The target was a DUF6751 family protein from Bacillota.

Target sequence: MKFNENITLYNAYYDKTSDALKYRRTYIRGVSFQGKRALSSASKDLLANDNAYNIYIPFNADIEDKIYVRPKEYEKLSEAEKEKYFTFNNDDKIVKGIIDFELTGRKPNNIAYLENSYDDVVNITSISINDYCSEKLRHWKVGAK

Starting minibinder sequence: SYAGMTRRERILFQLREAPELFRRSLAVLREYGAFFTPAERRASLAEIRRQHRRRVRRLRRELAQ

Folding the sequences together gives this model.
Amino acid sequence: MKFNENITLYNAYYDKTSDALKYRRTYIRGVSFQGKRALSSASKDLLANDNAYNIYIPFNADIEDKIYVRPKEYEKLSEAEKEKYFTFNNDDKIVKGIIDFELTGRKPNNIAYLENSYDDVVNITSISINDYCSEKLRHWKVGAK
Amino acid sequence: SYAGMTRRERILFQLREAPELFRRSLAVLREYGAFFTPAERRASLAEIRRQHRRRVRRLRRELAQ
Repeated sequence: MKFNENITLYNAYYDKTSDALKYRRTYIRGVSFQGKRALSSASKDLLANDNAYNIYIPFNADIEDKIYVRPKEYEKLSEAEKEKYFTFNNDDKIVKGIIDFELTGRKPNNIAYLENSYDDVVNITSISINDYCSEKLRHWKVGAK
Repeated sequence: SYAGMTRRERILFQLREAPELFRRSLAVLREYGAFFTPAERRASLAEIRRQHRRRVRRLRRELAQ
């Protein structure tokens, strides 16, 4: 019916200067966060233990005025430029809701702490860009688990 | 990309793609349209059909030139 849910996106990128994996947080408001188990009837029930999700993000969602770029283009952006862009990539984390958690990679701001503190932390596993339809149908479909 | 294609080759390629683009748009509506009202779904279906007809008609017209 409606896109009433919000997510927090963490874009992972390698920073050559610090020789470390870094993250950039983006709040995305106006999405649909759907569990695949509720919408799937897998015959072997092996999928029942996957906790897989489809996240539907309309092109007109509120994404802090950031611009989508493909993952390899995002990686090439400078630190300052990354502030204005976002991507969807397999190393990225999504948390259901708007959370004030800075992911730095060091305790207490590492992935383990994030996953222990929040119930709906997922990793992006697939991305579909549906941009060829009429305007109201345009969206990103993000698979995650 | 269309690099290295003649104008006629590009048009024929796009004509071959059109049915698949139409089918994909219908699949998107079937899944994503679950978030729409029945009136919104009907309007979206009509728009998908119009876009397909316009695309095919335009490409056939260009091919005949």

All structures and outcomes described here were predicted by computation, and none was measured in the laboratory.

## Round 1: positions 31 and 54

The binder first received aspartate in place of both Glu31 and Arg54. Glu31, in helix 1, lay against and hydrogen-bonded to target Tyr56 and formed a salt bridge with target Lys141; Arg54, in helix 2, had no stable target contact. Predicted binding was improved, and the variant became the running best. Asp31 kept the same interactions and Asp54 stayed unengaged, while binder Phe35 lost touch with target Gln34. The shorter acid may have held its partners with less flexibility, but neither replacement was tested alone.

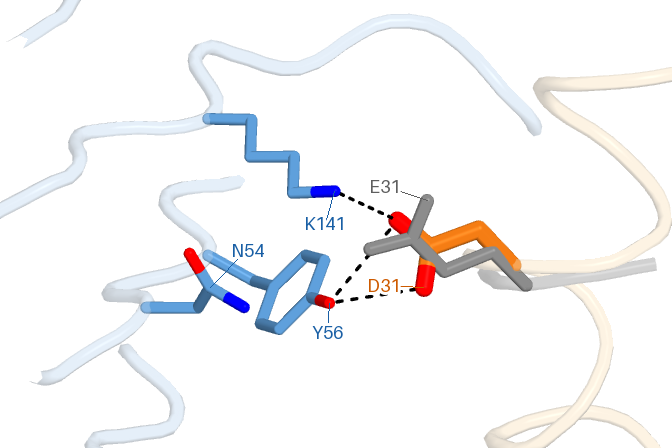
Aspartate (orange) in place of binder Glu31 (gray), with target Asn54, Tyr56 and Lys141 (blue). Dashes in these pictures mark polar contacts in a single prediction; the text follows the consensus of the predictions, so the two can differ.

## Round 2: positions 32 and 36

Aspartate was tried in place of Tyr32, with histidine in place of Phe36. From helix 1, Tyr32 touched target Phe3, Tyr56, Leu137 and His139, while Phe36, in the loop, met target Lys136 and Leu137. The variant was predicted to bind far worse and could not be placed reliably on the target. Polar groups probably suited this largely nonpolar patch poorly.

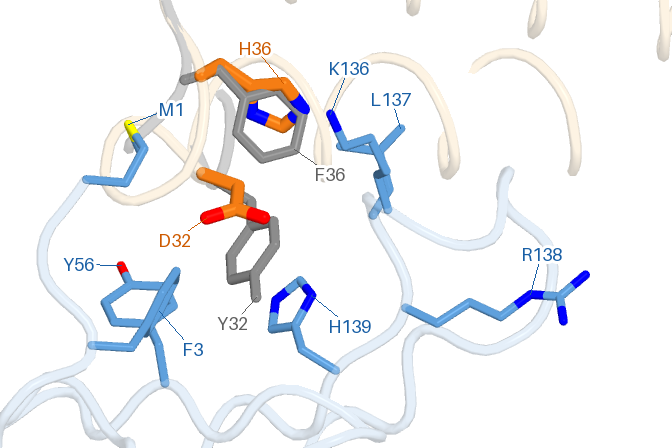
Aspartate and histidine in place of Tyr32 and Phe36, overlaid on the earlier pose near target Phe3, Tyr56 and Leu137.

## Round 3: positions 28 and 37

This round put threonine in place of Val28 and isoleucine in place of Thr37. Val28, in helix 1, rested against target Asn130, Tyr132, Cys133 and Leu137; the loop residue Thr37 had no lasting target contact. Predicted binding was greatly reduced, and no dependable pose emerged. Threonine resembles valine in shape, so burial of its hydroxyl is a plausible cause, although the loop replacement may have contributed.

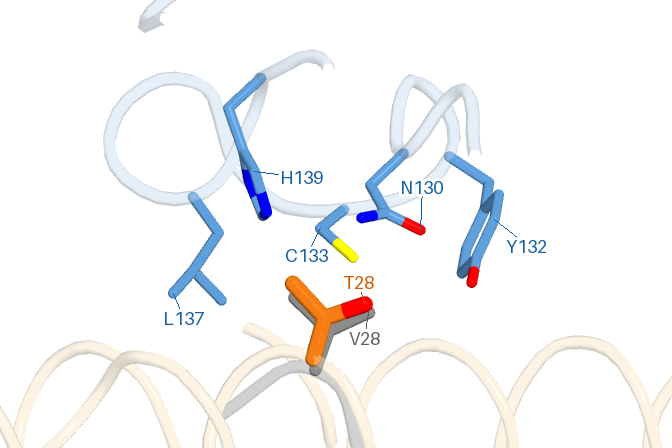
Threonine in place of Val28, overlaid on the earlier pose near target Asn130, Tyr132 and Cys133.

## Round 4: positions 40 and 47

Helix 2 received glutamine in place of Glu40, which formed a salt bridge with target Lys136, and tyrosine in place of Glu47, which touched target Ser134. Much worse binding was predicted, with the binder's position left uncertain. Loss of the charge pair or crowding by the new ring could have been responsible.

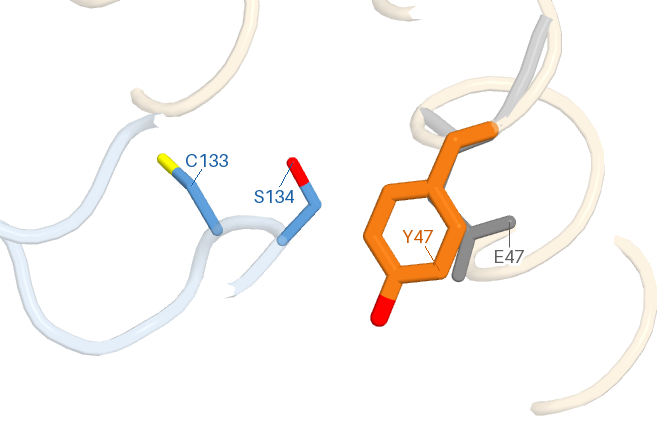
Tyrosine in place of Glu47, overlaid on the earlier pose near target Cys133 and Ser134.

## Round 5: positions 32 and 35

Serine in place of Tyr32 was combined with tryptophan in place of Phe35. Both original helix 1 rings touched target Phe3 and Tyr56; Tyr32 also reached target Leu137 and His139, and Phe35 the target's Ser32. Predicted binding fell sharply, and the new contacts could not be established. Serine probably left the tyrosine's space unfilled, though the tryptophan's share is unknown.

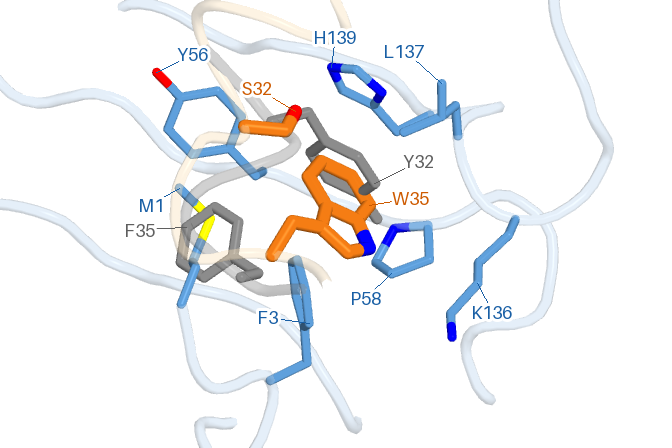
Serine and tryptophan in place of Tyr32 and Phe35, with target Phe3, Tyr56 and Leu137.

## Round 6: position 31

Proline was introduced in place of Asp31, the partner of target Tyr56 and Lys141. This variant was predicted to bind far worse and had no well-defined pose. Proline lacks both the carboxylate and a backbone amide hydrogen, so it probably removed the polar interactions and distorted helix 1.

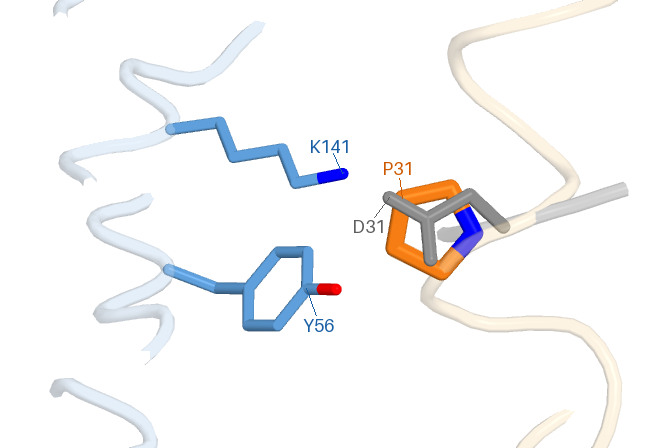
Proline in place of Asp31, overlaid on the earlier pose near target Tyr56 and Lys141.

## Round 7: positions 40 and 48

The next variant had aspartate in place of Glu40, which paired with target Lys136, and tryptophan in place of Ile48, which leaned from helix 2 onto target Leu137. Predicted binding was reduced. Asp40 scarcely reached Lys136, and Trp48 settled against target Cys133, which binder Val28 no longer touched. The acid may have been too short, or the indole too bulky.

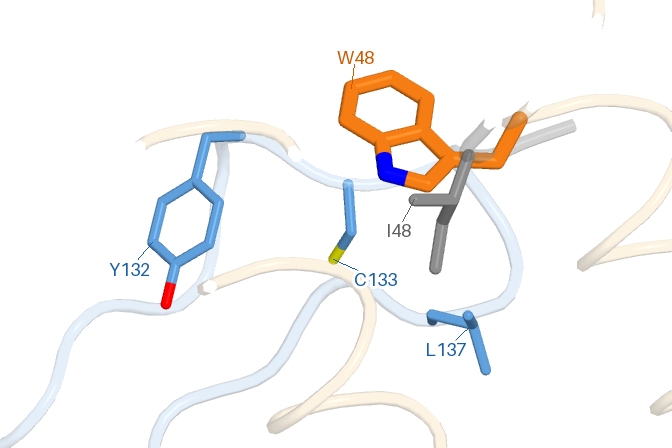
Tryptophan in place of Ile48, with target Tyr132, Cys133 and Leu137.

## Round 8: positions 24 and 44

Lysine was tried in place of Arg24, with leucine in place of Ser44. Arg24, in helix 1, lay against target Tyr132, and Ser44, in helix 2, against target Leu137. The variant was predicted to bind better and became the running best. Both new residues kept those partners, although the salt bridge from binder Glu40 to target Lys136 disappeared. Leucine plausibly offered Leu137 more nonpolar surface and stabilized the helix, but its effect was not separated from the lysine's.

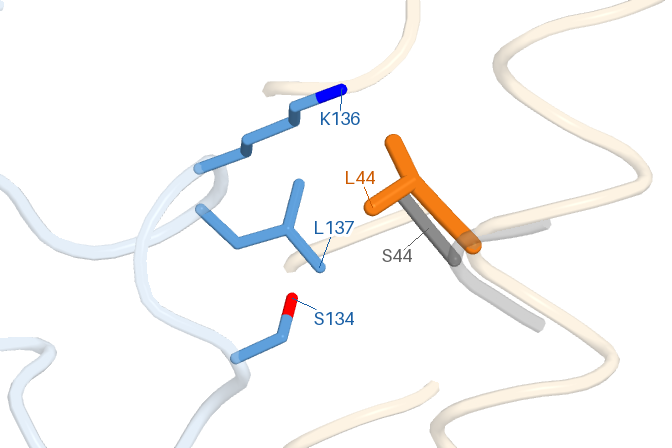
Leucine in place of Ser44, with target Ser134, Lys136 and Leu137.

## Round 9: position 32

Phenylalanine in place of Tyr32 removed only the hydroxyl from the residue contacting target Phe3, Tyr56, Leu137 and His139. Predicted binding was greatly reduced. The ring retained all these neighbours, so the contacts did not explain the loss; the hydroxyl may have had a polar role that they did not reveal.

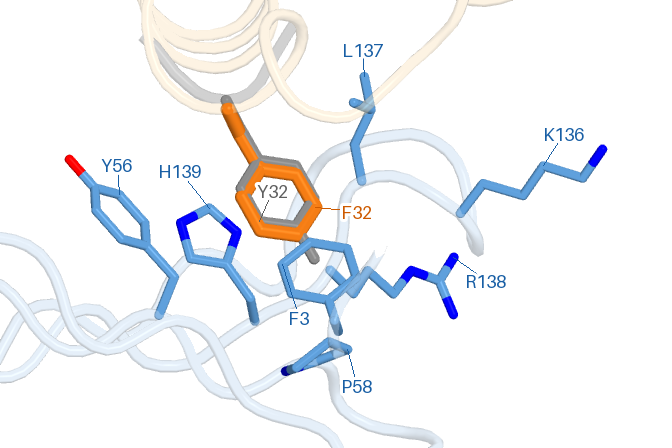
Phenylalanine in place of Tyr32, with target Phe3, Tyr56, Leu137 and His139.

## Round 10: position 32 again

Glutamate was then put in place of Tyr32, amid the same target residues. Worse binding was predicted. The binder shifted, and Glu32 touched target Tyr56 and His139 and formed a salt bridge with target Lys141, leaving Phe3 and Leu137. Binder Asp31 lost Tyr56, and Val28 exchanged target Tyr132 for Leu137. Binder Leu21 now met target Cys133, and Ser25 hydrogen-bonded to the backbone of target Ser134. These new interactions may have partly compensated for the missing ring.

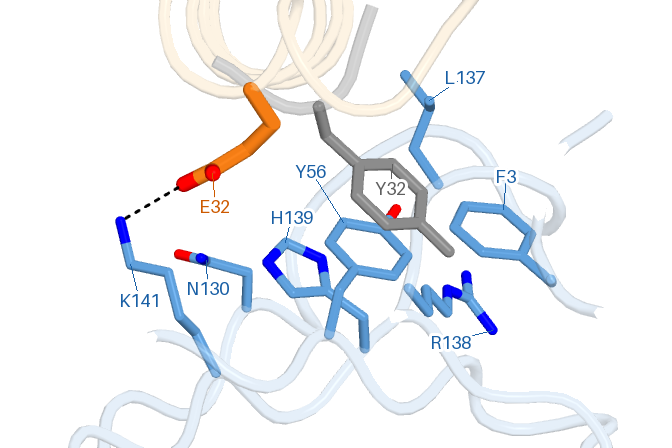
Glutamate in place of Tyr32, with target Tyr56, His139 and Lys141.

## Round 11: positions 31 and 35

Tryptophan was introduced in place of both Asp31, which engaged target Tyr56 and Lys141, and Phe35, which touched target Phe3, Ser32 and Tyr56. Predicted binding dropped steeply, and no reliable complex was obtained. The salt bridge was no longer possible, and large rings a helical turn apart may also have crowded Tyr56.

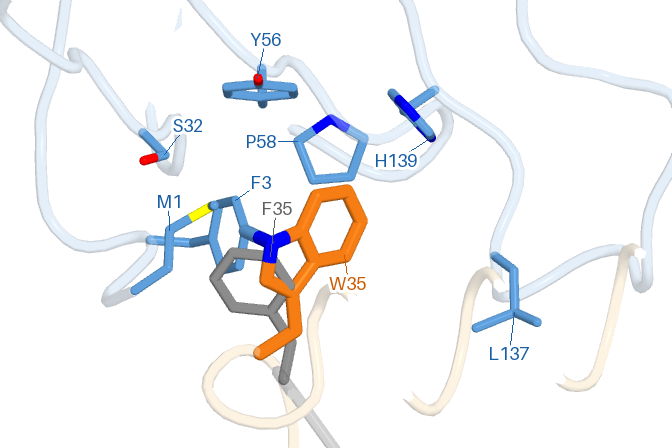
Tryptophan in place of Phe35, with target Phe3, Ser32 and Tyr56.

## Round 12: positions 35 and 44

This round combined tyrosine in place of Phe35 with isoleucine in place of Leu44. Phe35 lay on target Phe3, Ser32 and Tyr56, and Leu44 on target Leu137. The variant was predicted to bind far worse, and its placement was uncertain. The added hydroxyl may have fitted poorly, or isoleucine's branching near the backbone may have disturbed helix 2.

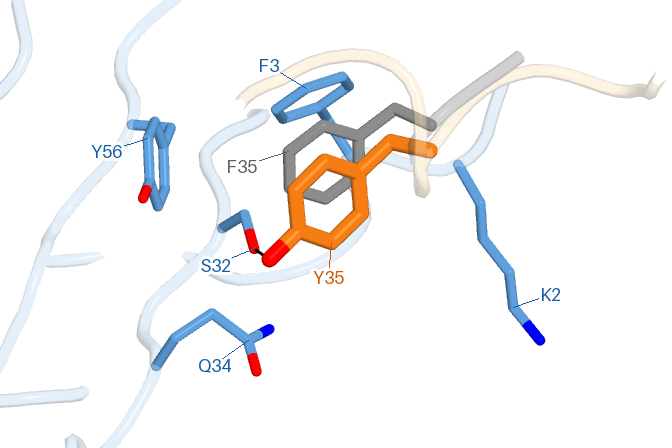
Tyrosine in place of Phe35, with target Phe3, Ser32, Gln34 and Tyr56.

## Round 13: positions 30 and 44

Proline in place of Arg30, a helix 1 residue without stable target contact, accompanied glycine in place of Leu44, the neighbour of target Leu137. Predicted binding was much reduced, leaving no trustworthy pose. Both replacements tend to destabilize helices, and glycine offers Leu137 no side chain, so folding and packing may both have suffered.

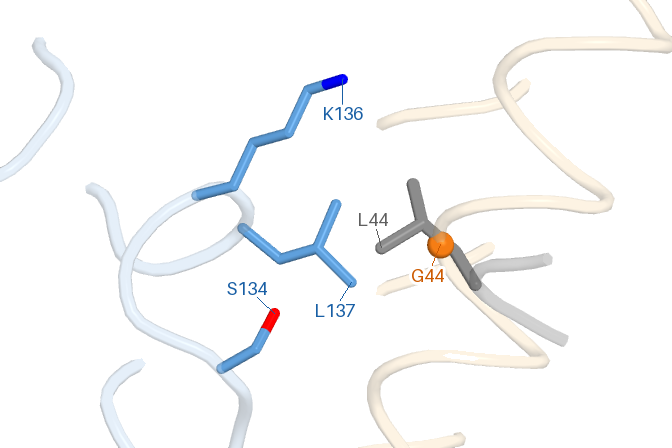
Glycine in place of Leu44, with target Ser134, Lys136 and Leu137.

## Round 14: positions 24 and 29

Helix 1 received arginine in place of Lys24, which touched target Tyr132, and tyrosine in place of Leu29, which touched target Leu137. The variant was predicted to bind worse. Arg24 still met Tyr132, but Tyr29 made no lasting target contact, and binder Phe36 also lost Leu137. The tyrosine may have disrupted packing around Leu137, although the return to arginine could have contributed.

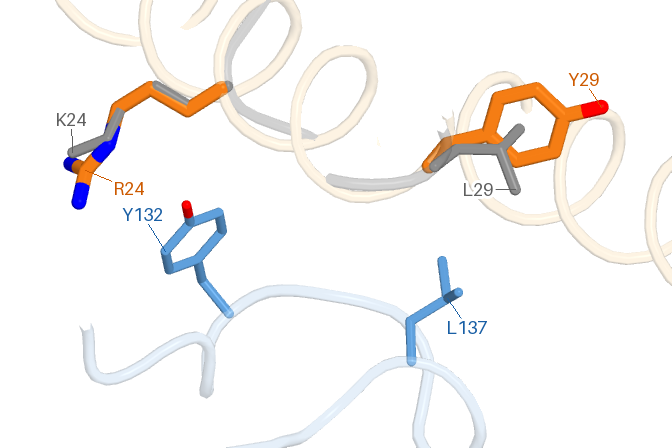
Arginine and tyrosine in place of Lys24 and Leu29, with target Tyr132 and Leu137.

## Round 15: position 34

Arginine was tried in place of Ala34, a helix 1 residue with no consistent target partner. Predicted binding was essentially unchanged, and the replacement was not kept. Arg34 hydrogen-bonded to target Tyr56, a gain perhaps offset by the cost of ordering a long, flexible side chain.

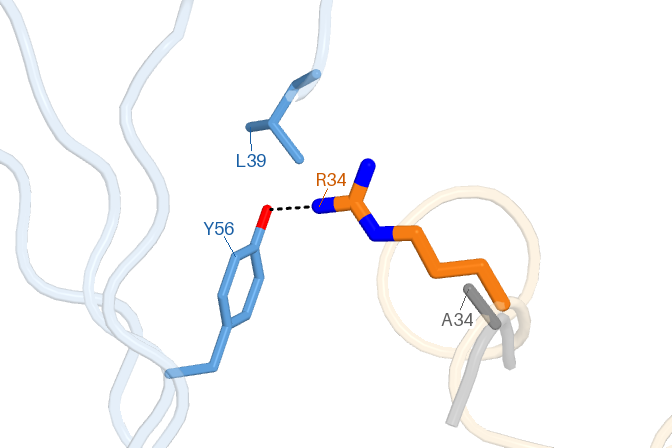
Arginine in place of Ala34, with target Leu39 and Tyr56.

## Round 16: position 48

Threonine was put in place of Ile48, which rested against target Leu137. Predicted binding was improved, making this the running best. Thr48 only grazed target Ser134 and Leu137, and binder Phe36 lost contact with target Lys136, so the contacts did not account for the gain. A smaller residue may have let helix 2 sit more comfortably, consistent with the tryptophan variant of round 7.

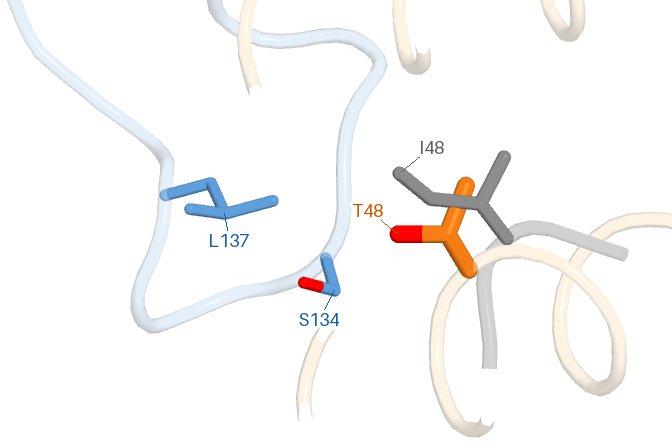
Threonine in place of Ile48, with target Ser134 and Leu137.

## Round 17: position 51

Valine was introduced in place of Gln51, which hydrogen-bonded from helix 2 to the backbone of target Cys133 and Ser134. The variant was predicted to bind about equally well, and the running best was retained. Val51 lay against Ser134, while binder Arg55 gained a hydrogen bond to the backbone of target Tyr132, possibly making up for the lost bonding.

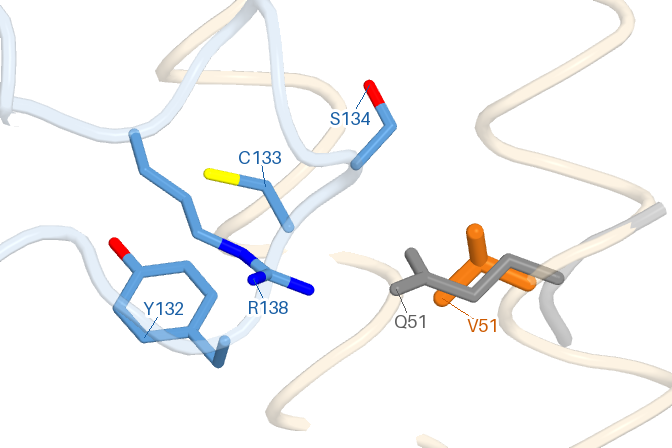
Valine in place of Gln51, with target Tyr132, Cys133 and Ser134.

## Round 18: positions 34 and 35

Arginine in place of Ala34 was now paired with glycine in place of Phe35. Ala34 lacked a stable target partner, whereas Phe35 touched target Phe3, Ser32, Gln34 and Tyr56. Predicted binding stayed about the same, and neither replacement was carried forward. Arg34 lay on target Met1, and Gly35 merely brushed target Met1 and Phe3. Binder Val28 gained target His139 and Phe36 regained target Lys136, while Glu47 lost target Ser134. The ring thus appeared dispensable in this setting, perhaps because the new contacts compensated.

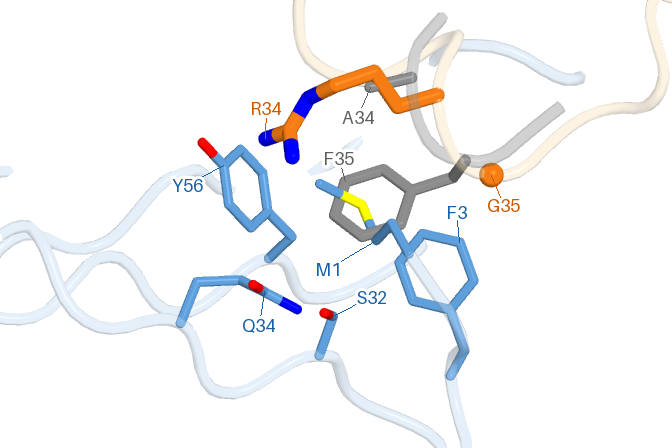
Arginine and glycine in place of Ala34 and Phe35, with target Met1, Phe3 and Tyr56.

## Round 19: position 24

Tryptophan was tried in place of Lys24, which lay against target Tyr132. Predicted binding was reduced. Trp24 made only glancing contact with target Asn130, and binder Val28 also lost Tyr132, although Glu47 gained a hydrogen bond to target Ser134. A flexible chain probably fitted against Tyr132 more easily than a rigid indole.

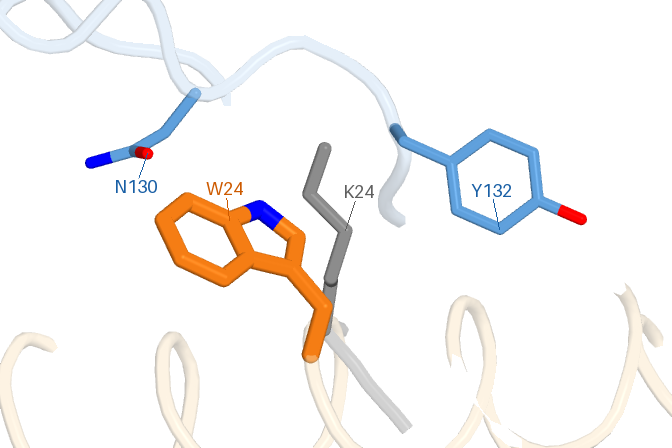
Tryptophan in place of Lys24, with target Asn130 and Tyr132.

## The final design and the target's preferences

The best design came from round 16 and was predicted to bind far better than the starting sequence, with a confidently modelled interface. It carried the replacements Lys24, Asp31, Leu44, Thr48 and Asp54.

Final sequence: SYAGMTRRERILFQLREAPELFRKSLAVLRDYGAFFTPAERRALLAETRRQHRDRVRRLRRELAQ

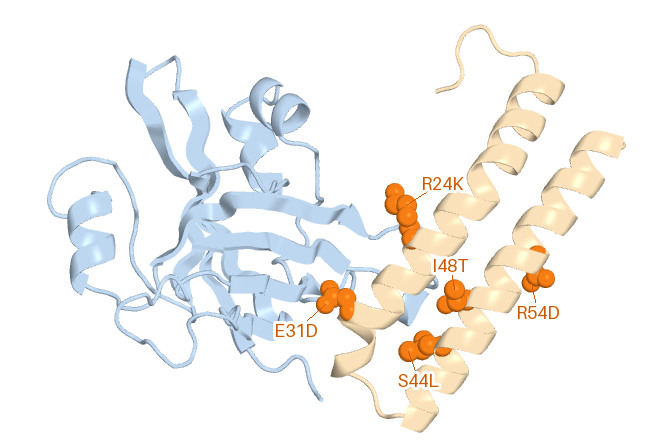
The final complex, with the target in pale blue, the binder in pale orange and side chains that differ from the start as orange spheres.

The predictions favored a binder anchored by tyrosine at position 32, among target Phe3, Tyr56, Leu137 and His139; even phenylalanine was a poor substitute. Beside it they favored an acid at position 31 for target Tyr56 and Lys141. Valine at 28 and a flexible residue such as lysine at 24 suited target Tyr132, while binder Leu29, Phe36 and Leu44 gave target Leu137 nonpolar surroundings. At position 48, threonine was preferred to isoleucine, the only improvement traced to a single replacement. Binder Glu47 and Gln51 met target Ser134, though position 51 also accepted valine, and Phe35 could give way to glycine when accompanied by Arg34.

The predictions disfavored removing Tyr32, placing proline at position 31 and placing tryptophan at 24. They also weighed against larger aromatic residues at 29, 31, 35, 47 and 48, threonine at 28, and isoleucine or glycine at 44, though less certainly, because each was tested only alongside another replacement.